Side-chain swaps in a nanobody against a Mesorhizobium HEAT repeat protein

The site on this HEAT repeat domain-containing protein from Mesorhizobium posed a mixed chemical problem. Its helices and loops set leucines and tyrosines among lysines, arginines and exposed backbone groups, so a binder had to cover nonpolar surface without leaving polar atoms buried and unpaired.

Target sequence: MNKRATLVYEGVKELDRSRTYKSLLSGETGEQIRAILTISWHDDWRFAQDVCFKYARHTDYSVRNIAIVGIGHIARIHGAIEIGSVLALLADLRHLGHHHGSVEDMLSDIMVYVARQGRREI

Starting nanobody sequence: QLQLVESGGGLVQAGGSLRLSCTASGSFSDAGWFRQGPGKEREFVAFINWNGDTTYYADSVKGRFTISRDNAKNTLYLQMNSLKSEDTAVYYCAALTDGPGIENVWGKGTRVTVSS

This is the structural model for those sequences.
């Protein structure tokens, strides 16, 4: 009971790249979900978005879902995201018939990011 | 369906070198090498992203092994130098498929034996 909560908390708190990249490539859904979340919070933002955009196209629903959440986190936490890549992902999800409730949460984060960029670019 | 085939394994004396190849049936995205020694759990060896800009190595192989890729040949490489007996293992490549509906794919492995 307490051990599970502790492990999840530790996995999110900091980046152990060896363990995280092992988990990312493992093919195990739970491992991949944990890796994607850790990367979106703690890794370099360019690499993190590359991972999240790729895994948002994974065949497994839960992996796609956490990757979509991760894109929103990157925009919110790191203040950086490639909007063209977000638009490409939305088009691919629609084309493939993938519907995720997390898309609305991601878009909310993206809209905040876009508003901030508009101010800075003026 | 993406298929991965490892080659280049064999018997080598400690201190020697081997180059492993992983040939894919088509283009692939992020990839890596794993290994499983006798009686041990599978462990991570090295990671490389789709264009080669990001690489990462397990501490046990850092400085001795180099991961690389040739996307024109759909091939992943692992150059293994200064080999030690603890490097004895079956080596597996793993990769993400390219394009929509990506998934993880594993090779069947190639055996490396390091003798003293």
């Amino acid at each position: 009971m307490n051990k599970r909560a502790t492990l999840v908390y530790e996995g999110v708190k900091e980046l152990d790249r060896s363990r995280t990249y092992k988990s990312l490539l493992s093919g195990e859904t739970g491992e991949q979900i944990r890796a994607i979340l850790t990367i979106s919070w703690h890794d370099d933002w360019r690499f993190a978005q590359d991972v999240c955009f790729k895994y948002a196209r994974h065949t497994d629903y839960s992996v796609r879902n956490i990757a979509i959440v991760g894109i929103g986190h990157i925009a919110r936490i790191h203040g950086a995201i490639e909007i063209g890549s977000v638009l490409a992902l939305l088009a691919d999800l629609r084309h493939l018939g993938h519907h995720h409730g997390s898309v609305e949460d991601m878009l909310s984060d993206i809209m905040v990011y876009v508003a901030r960029q508009g101010r800075r670019e003026i | 369906q993406l298929q991965l085939v490892e080659s280049g394994g064999g018997l080598v004396q400690a201190g020697g070198s081997l180059r492993l190849s992983c040939t894919a049936s088509g283009s692939f995205s992020d990839a890596g090498w794993f290994r499983q020694g006798p009686g041990k759990e599978r462990e991570f060896v090295a990671f490389i992203n789709w264009n080669g800009d990001t690489t990462y190595y397990a501490d046990s192989v850092k400085g001795r092994f180099t991961i690389s890729r040739d996307n024109a040949k759909n091939t992943l490489y692992l150059q293994m130098n200064s080999l030690k007996s603890e490097d004895t293992a079956v080596y597996y490549c793993a990769a993400l498929t390219d394009g929509p509906g990506i998934e993880n794919v594993w090779g069947k492995g190639t055996r490396v034996t390091v003798s003293s």

All structures and the effect of every swap were inferred from computational predictions, not measured. Residues are numbered sequentially along each chain, not by an antibody scheme. Each mutant was made from the best design so far, and its swaps were carried forward only where stated.

1. The first mutant combined W50S in CDR2 with E103R in CDR3. Binder W50 had only grazed target D50 and K54, and E103 had grazed target H58 and T59. When the swaps were introduced into the starting design, predicted binding held about steady. S50 hydrogen-bonded to target K54, while R103 stayed peripheral. Binder R42 also gained a backbone hydrogen bond to target K22, and I102 packed against target R57, but these additions brought no evident advantage.

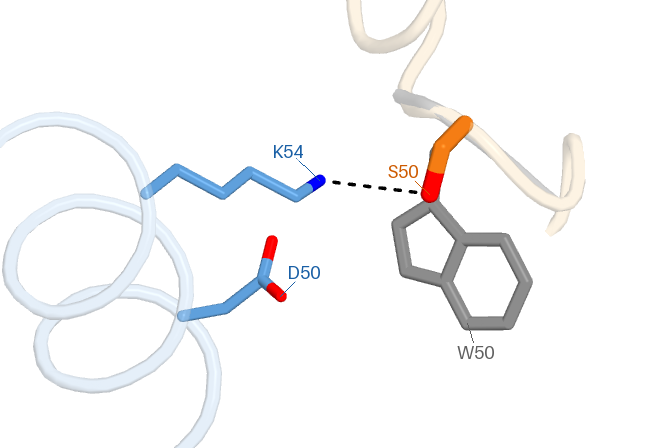
The W50S swap beside target D50 and K54, with the old side chain gray, the new one orange and target residues blue. Dashes in these pictures mark polar contacts in a single prediction; only those that persist from model to model count as bonds in the text.

2. D30T replaced a CDR1 aspartate that formed a salt bridge with target K54 and lay near the like-charged target D50. After the swap, the binder showed a large loss in predicted affinity. No reliable pose was obtained, which suggested that pairing with K54 mattered more than relieving repulsion from D50.

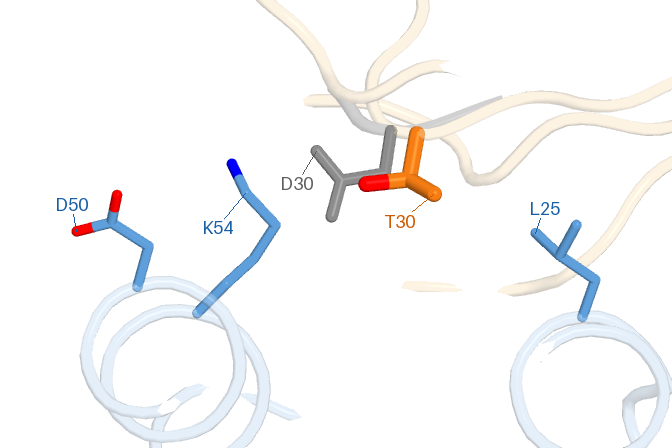
The D30T swap with target L25, D50 and K54.

3. G101L added a side chain to a CDR3 glycine whose backbone hydrogen-bonded to that of target R57. Set against the starting design, the mutant was far superior in predicted binding, and the swap was carried forward. L101 packed against target R57, T59 and L96, probably covering nonpolar surface that glycine had left open. Binder N104 and W106 also gained hydrogen bonds to the backbone of target L24 and S26, respectively, and D30 no longer lay close to target D50.

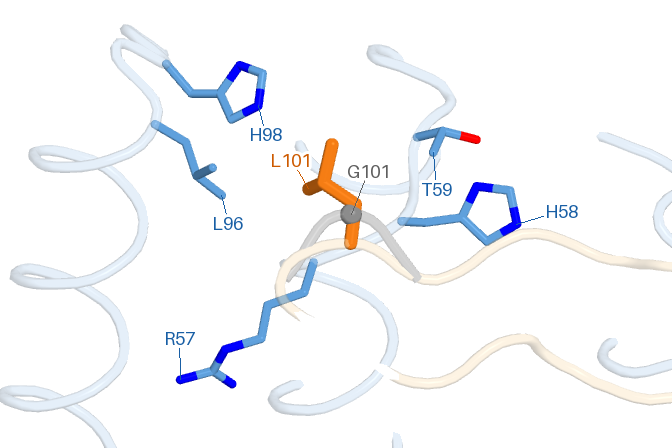
The G101L swap with target R57, H58, T59, L96 and H98.

4. Y56L and L96G shortened binder Y56, which followed CDR2 and lay against target R17 and Y21, and binder L96, which touched target Y55 from CDR3. Relative to the best design so far, modelled binding deteriorated sharply. The binder could not be placed with confidence. Lost packing or a looser CDR3 may have contributed, but the swaps were not tested separately.

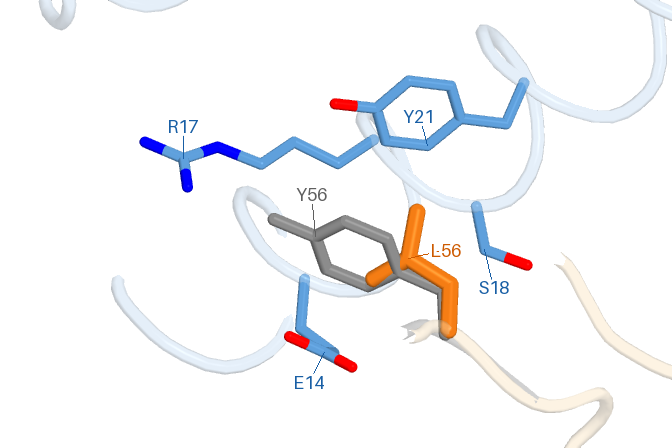
The Y56L swap, laid onto the earlier design's pose, with target E14, R17, S18 and Y21.

5. D30E lengthened the residue touching target K54, and N104L replaced a CDR3 asparagine. That asparagine had rested on target G27 and hydrogen-bonded to target Q32, H58 and the backbone of L24 and L25. When both swaps were introduced, predicted binding declined steeply, leaving no dependable pose. Leucine's side chain cannot form hydrogen bonds, a plausible cause, although the longer acid may also have fitted poorly.

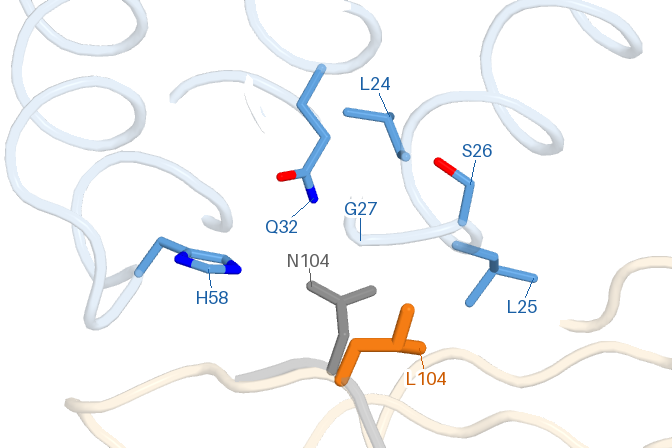
The N104L swap, laid onto the earlier design's pose, with target L24 to G27, Q32 and H58.

6. I102L altered a CDR3 residue that packed against target K54, Y55 and H58 and shared backbone hydrogen bonds with target R57 and T59. After the swap, predicted affinity was roughly level with the best design so far. L102 kept the backbone bonds and packed against target K54 and R57. Binder N104 traded its bonds to the target backbone for one to target Y55, and R42 gained a backbone bond to target K22. The preserved backbone pairing at position 102 may have explained the tolerance.

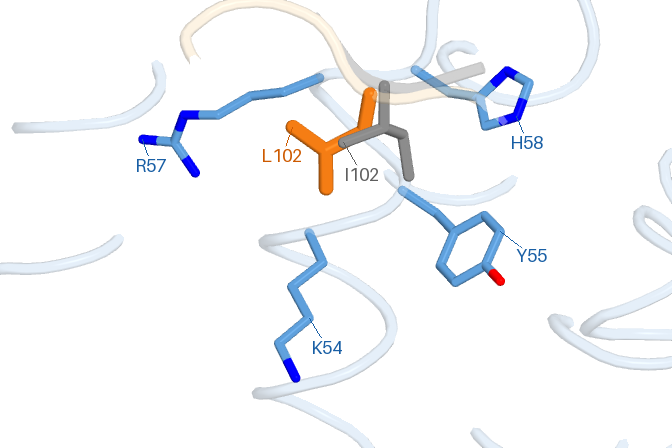
The I102L swap with target K54, Y55, R57 and H58.

7. L101R put a charged side chain where leucine had covered target R57, T59 and L96. Compared with the best design so far, the mutant was far inferior in computed binding. R101 only skimmed those residues, and binder I102 lost its packing against target Y55. Arginine probably suited neither the nonpolar patch nor the positive charge of target R57.

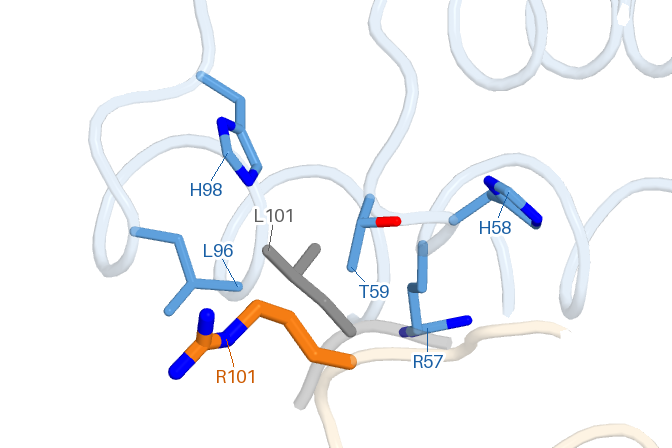
The L101R swap with target R57, H58, T59, L96 and H98.

8. A94Y enlarged an alanine at the base of CDR3 that lay just within reach of target L25. For this mutant, predicted binding deteriorated greatly. No trustworthy arrangement of the complex emerged, possibly because there was no room for an aromatic ring.

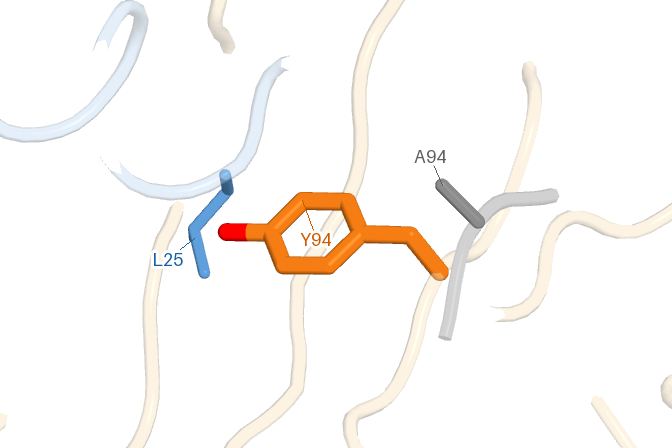
The A94Y swap beside target L25.

9. F47Y added a hydroxyl to the binder ring at the start of CDR2 that lay against target Y21 and L25. When it was introduced, predicted binding improved, and the swap was carried forward. Y47 touched the same residues, so the contacts did not explain the gain.

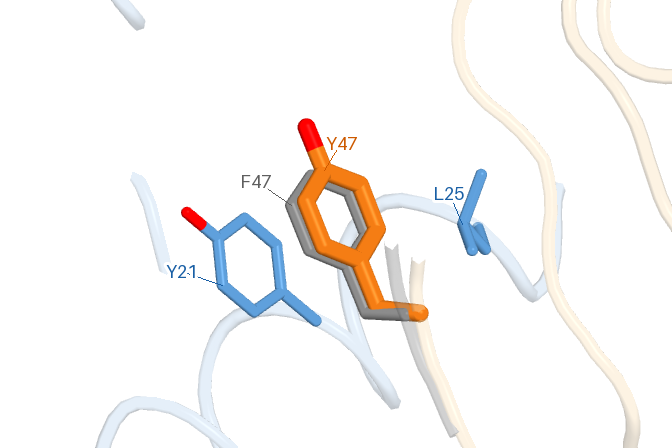
The F47Y swap with target Y21 and L25.

10. N104Q lengthened the amide that hydrogen-bonded to target Q32, H58 and the backbone of L24 and L25. After the swap, the binder showed a large loss in expected affinity. Q104 packed against target L25 and G27 but kept only the bond to the L25 backbone. Binder S29 also lost a hydrogen bond to target K54, and L101 lost contact with target H98. The extra methylene probably moved the amide out of register with its partners.

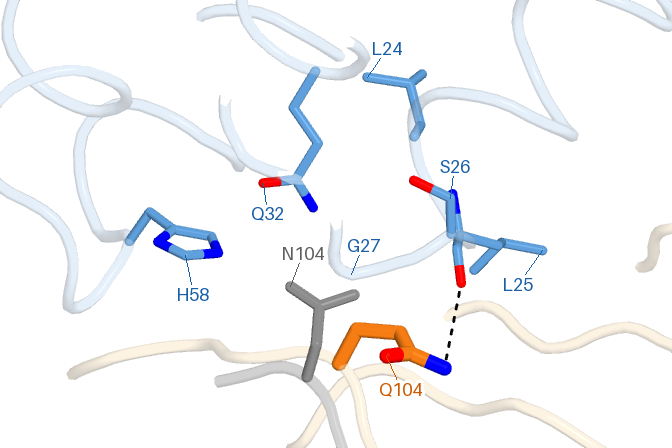
The N104Q swap with target L24 to G27, Q32 and H58.

11. E103K reversed the charge of a CDR3 residue resting on target T59. Set against the best design so far, the mutant was essentially indistinguishable in predicted binding. K103 only brushed target H58 and T59, and binder L96 lost contact with target Y55. Together with the earlier arginine, this suggested that charge mattered little here.

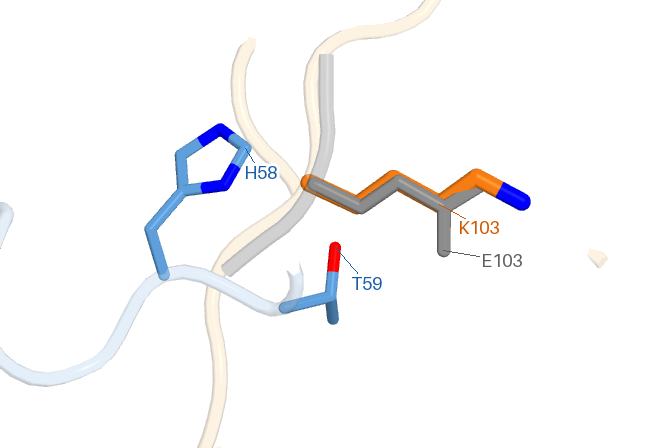
The E103K swap with target H58 and T59.

12. A94I placed a branched side chain where alanine had lightly touched target L25. Relative to the best design so far, modelled binding deteriorated severely. I94 packed against target L25 and S26, and binder Y47 and T54 reached target F47. However, binder N104 and S29 lost hydrogen bonds to target L24 and K54, respectively, and L101 left target H98. The added bulk probably shifted the binder on the site.

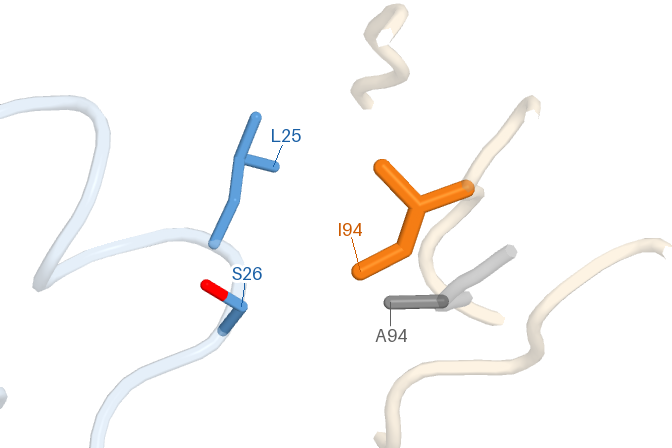
The A94I swap with target L25 and S26.

13. N104P replaced the asparagine that bridged the target's L24 and L25 backbone, Q32 and H58. When it was introduced, predicted binding declined sharply, and the pose became uncertain. Proline lacks the side-chain amide and restricts the backbone, and either property could have been responsible.

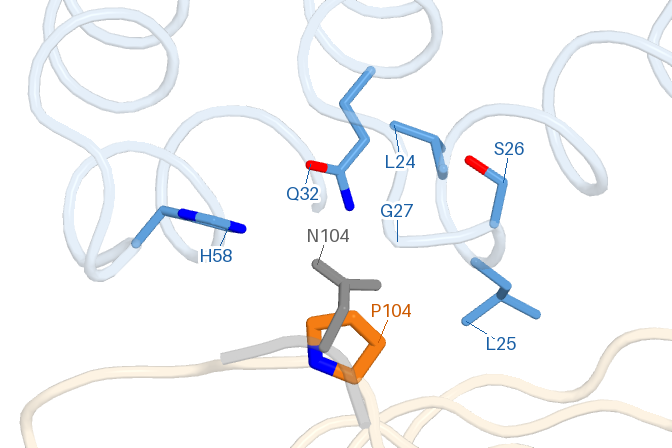
The N104P swap with target L24 to G27, Q32 and H58.

14. T54R in CDR2 and P100R in CDR3 changed residues at the rim, where T54 had grazed target Y21 and P100 had grazed target R57 and L96. After the swaps, the binder showed a loss in predicted affinity. R54 formed a salt bridge with target D43, hydrogen-bonded to target Y21 and packed against target F47, but approached the like-charged target R17. R100 formed a salt bridge with target D92 and a hydrogen bond with target H95. Meanwhile, binder L101 lost its packing against target R57 and L96, and F44 left target Y21. The new polar contacts apparently did not repay those losses.

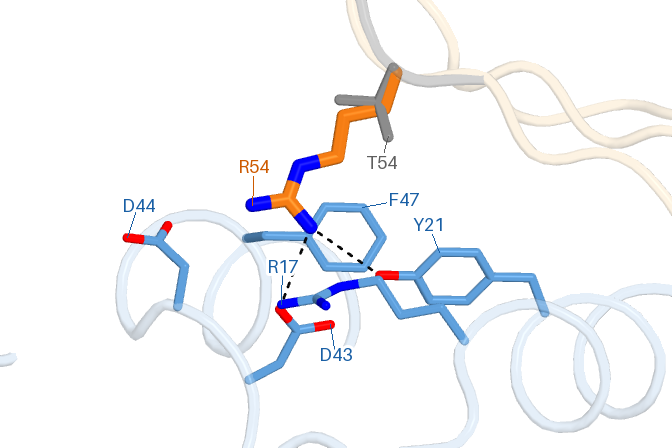
The T54R swap, with the old binder laid onto the new pose, beside target R17, Y21, D43, D44 and F47.

15. D30N neutralized the salt-bridge partner of target K54, while Y47H put a smaller, more polar ring where tyrosine had met target Y21 and L25. Compared with the best design so far, the mutant was far inferior in predicted binding. It had no well-defined pose, and the lost charge, reduced ring packing or both may have been the cause.

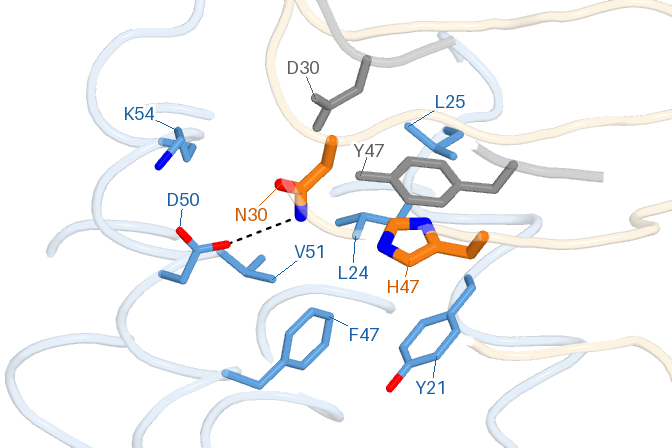
The Y47H and D30N swaps with target Y21, L24, L25, F47, D50, V51 and K54.

16. D30F replaced the aspartate paired with target K54, and L101R replaced the leucine covering target R57, T59, L96 and H98. For this pair, computed binding deteriorated greatly, and the binder's placement was unresolved. L101R had already been very damaging alone, so the result said little about phenylalanine at position 30.

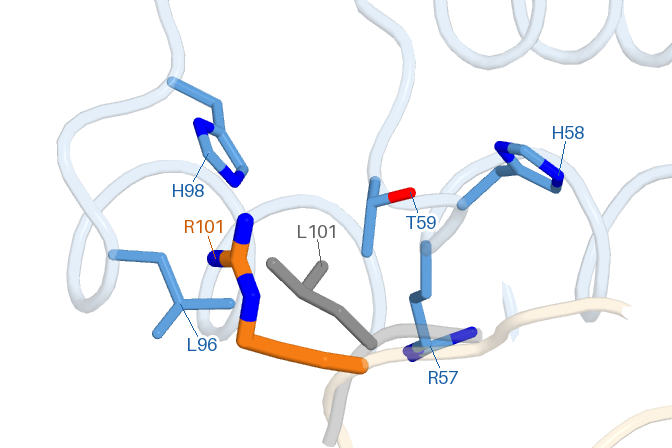
The L101R swap beside target R57, H58, T59, L96 and H98.

17. Y56E put an acid where tyrosine had met target R17 and Y21, and L96I changed the branching of a binder leucine touching target L25 and Y55. When both were introduced, predicted binding improved, and both were carried forward. E56 packed against target R17, S18 and Y21, and I96 against target K54, while binder S29 lost its hydrogen bond to that lysine. Glutamate may have complemented the charge of R17, but no salt bridge was seen, and neither swap could be credited alone.

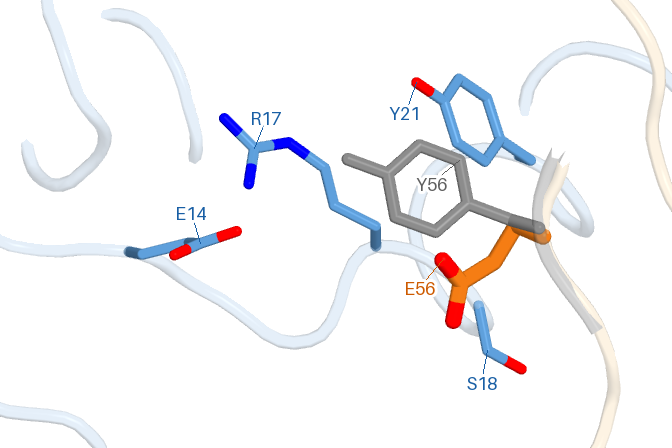
The Y56E swap with target E14, R17, S18 and Y21.

18. P100W placed a large aromatic group where proline had made glancing contact with target R57 and L96. After the swap, the binder showed a loss in expected affinity. W100 packed against target D92, H95 and L96, and binder I96 gained contact with target Y55. These contacts did not account for the loss, although proline may have helped to hold the shape of CDR3.

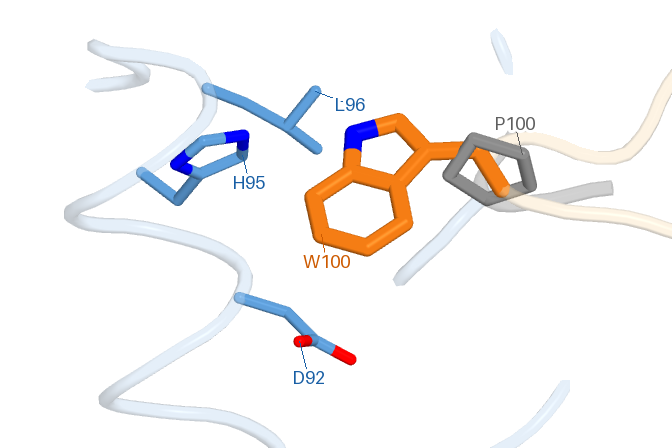
The P100W swap with target D92, H95 and L96.

19. P100R and L101F changed the same lightly engaged proline and the adjacent leucine, which covered target R57, T59, L96 and H98. Set against the best design so far, the mutant was inferior in predicted binding. R100 again bonded to target D92 and H95, and F101 kept the leucine's partners except R57. Binder F44 and I96 lost packing against target Y21 and K54, respectively, and W106 lost its hydrogen bond to target S26. The altered loop may have unsettled the wider interface, though neither swap was isolated.

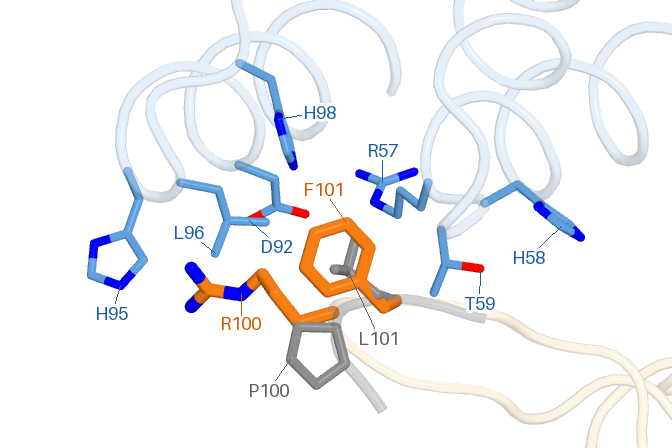
The L101F and P100R swaps with target R57, H58, T59, D92, H95, L96 and H98.

The best design overall was mutant 17, which carried F47Y, Y56E, L96I and G101L. Its predicted binding was far better than that of the start, and its interface was modelled with confidence.

Final sequence: QLQLVESGGGLVQAGGSLRLSCTASGSFSDAGWFRQGPGKEREFVAYINWNGDTTEYADSVKGRFTISRDNAKNTLYLQMNSLKSEDTAVYYCAAITDGPLIENVWGKGTRVTVSS

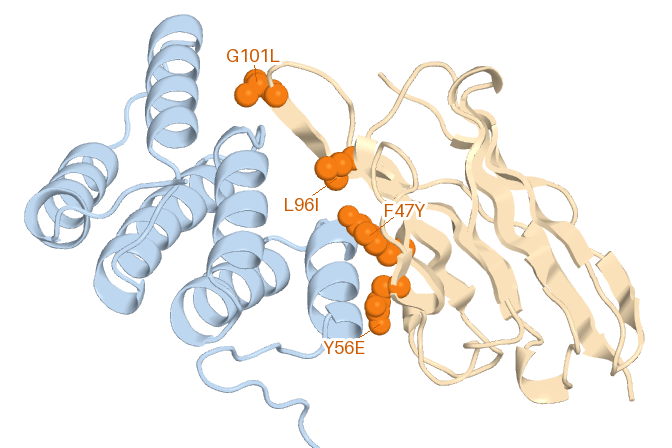
The whole final complex, with the target pale blue, the binder pale orange and the side chains that differ from the start as orange spheres.

On this target, the predictions favored a CDR3 that combined nonpolar packing with precisely placed hydrogen bonds. Leucine at binder position 101 covered target R57, T59, L96 and H98 and far outperformed glycine or arginine. Isoleucine or leucine at 102 supported backbone pairing with target R57 and T59. Asparagine at 104 linked the target's L24 and L25 backbone to Q32 and H58, and even glutamine was a poor substitute.

Outside that loop, the predictions favored aspartate at binder position 30, opposite target K54, and tyrosine at 47, against target Y21 and L25. Binder F34, F44 and W106 added aromatic cover along target S18 to S26 but were never varied. Binder E56 and I96 were favored as a pair, and position 103 accepted either charge.

The predictions argued against bulk at binder position 94, arginine at 101 and replacing D30 or N104. Every mutant lacking P100 also fared worse, despite gaining contacts at the rim.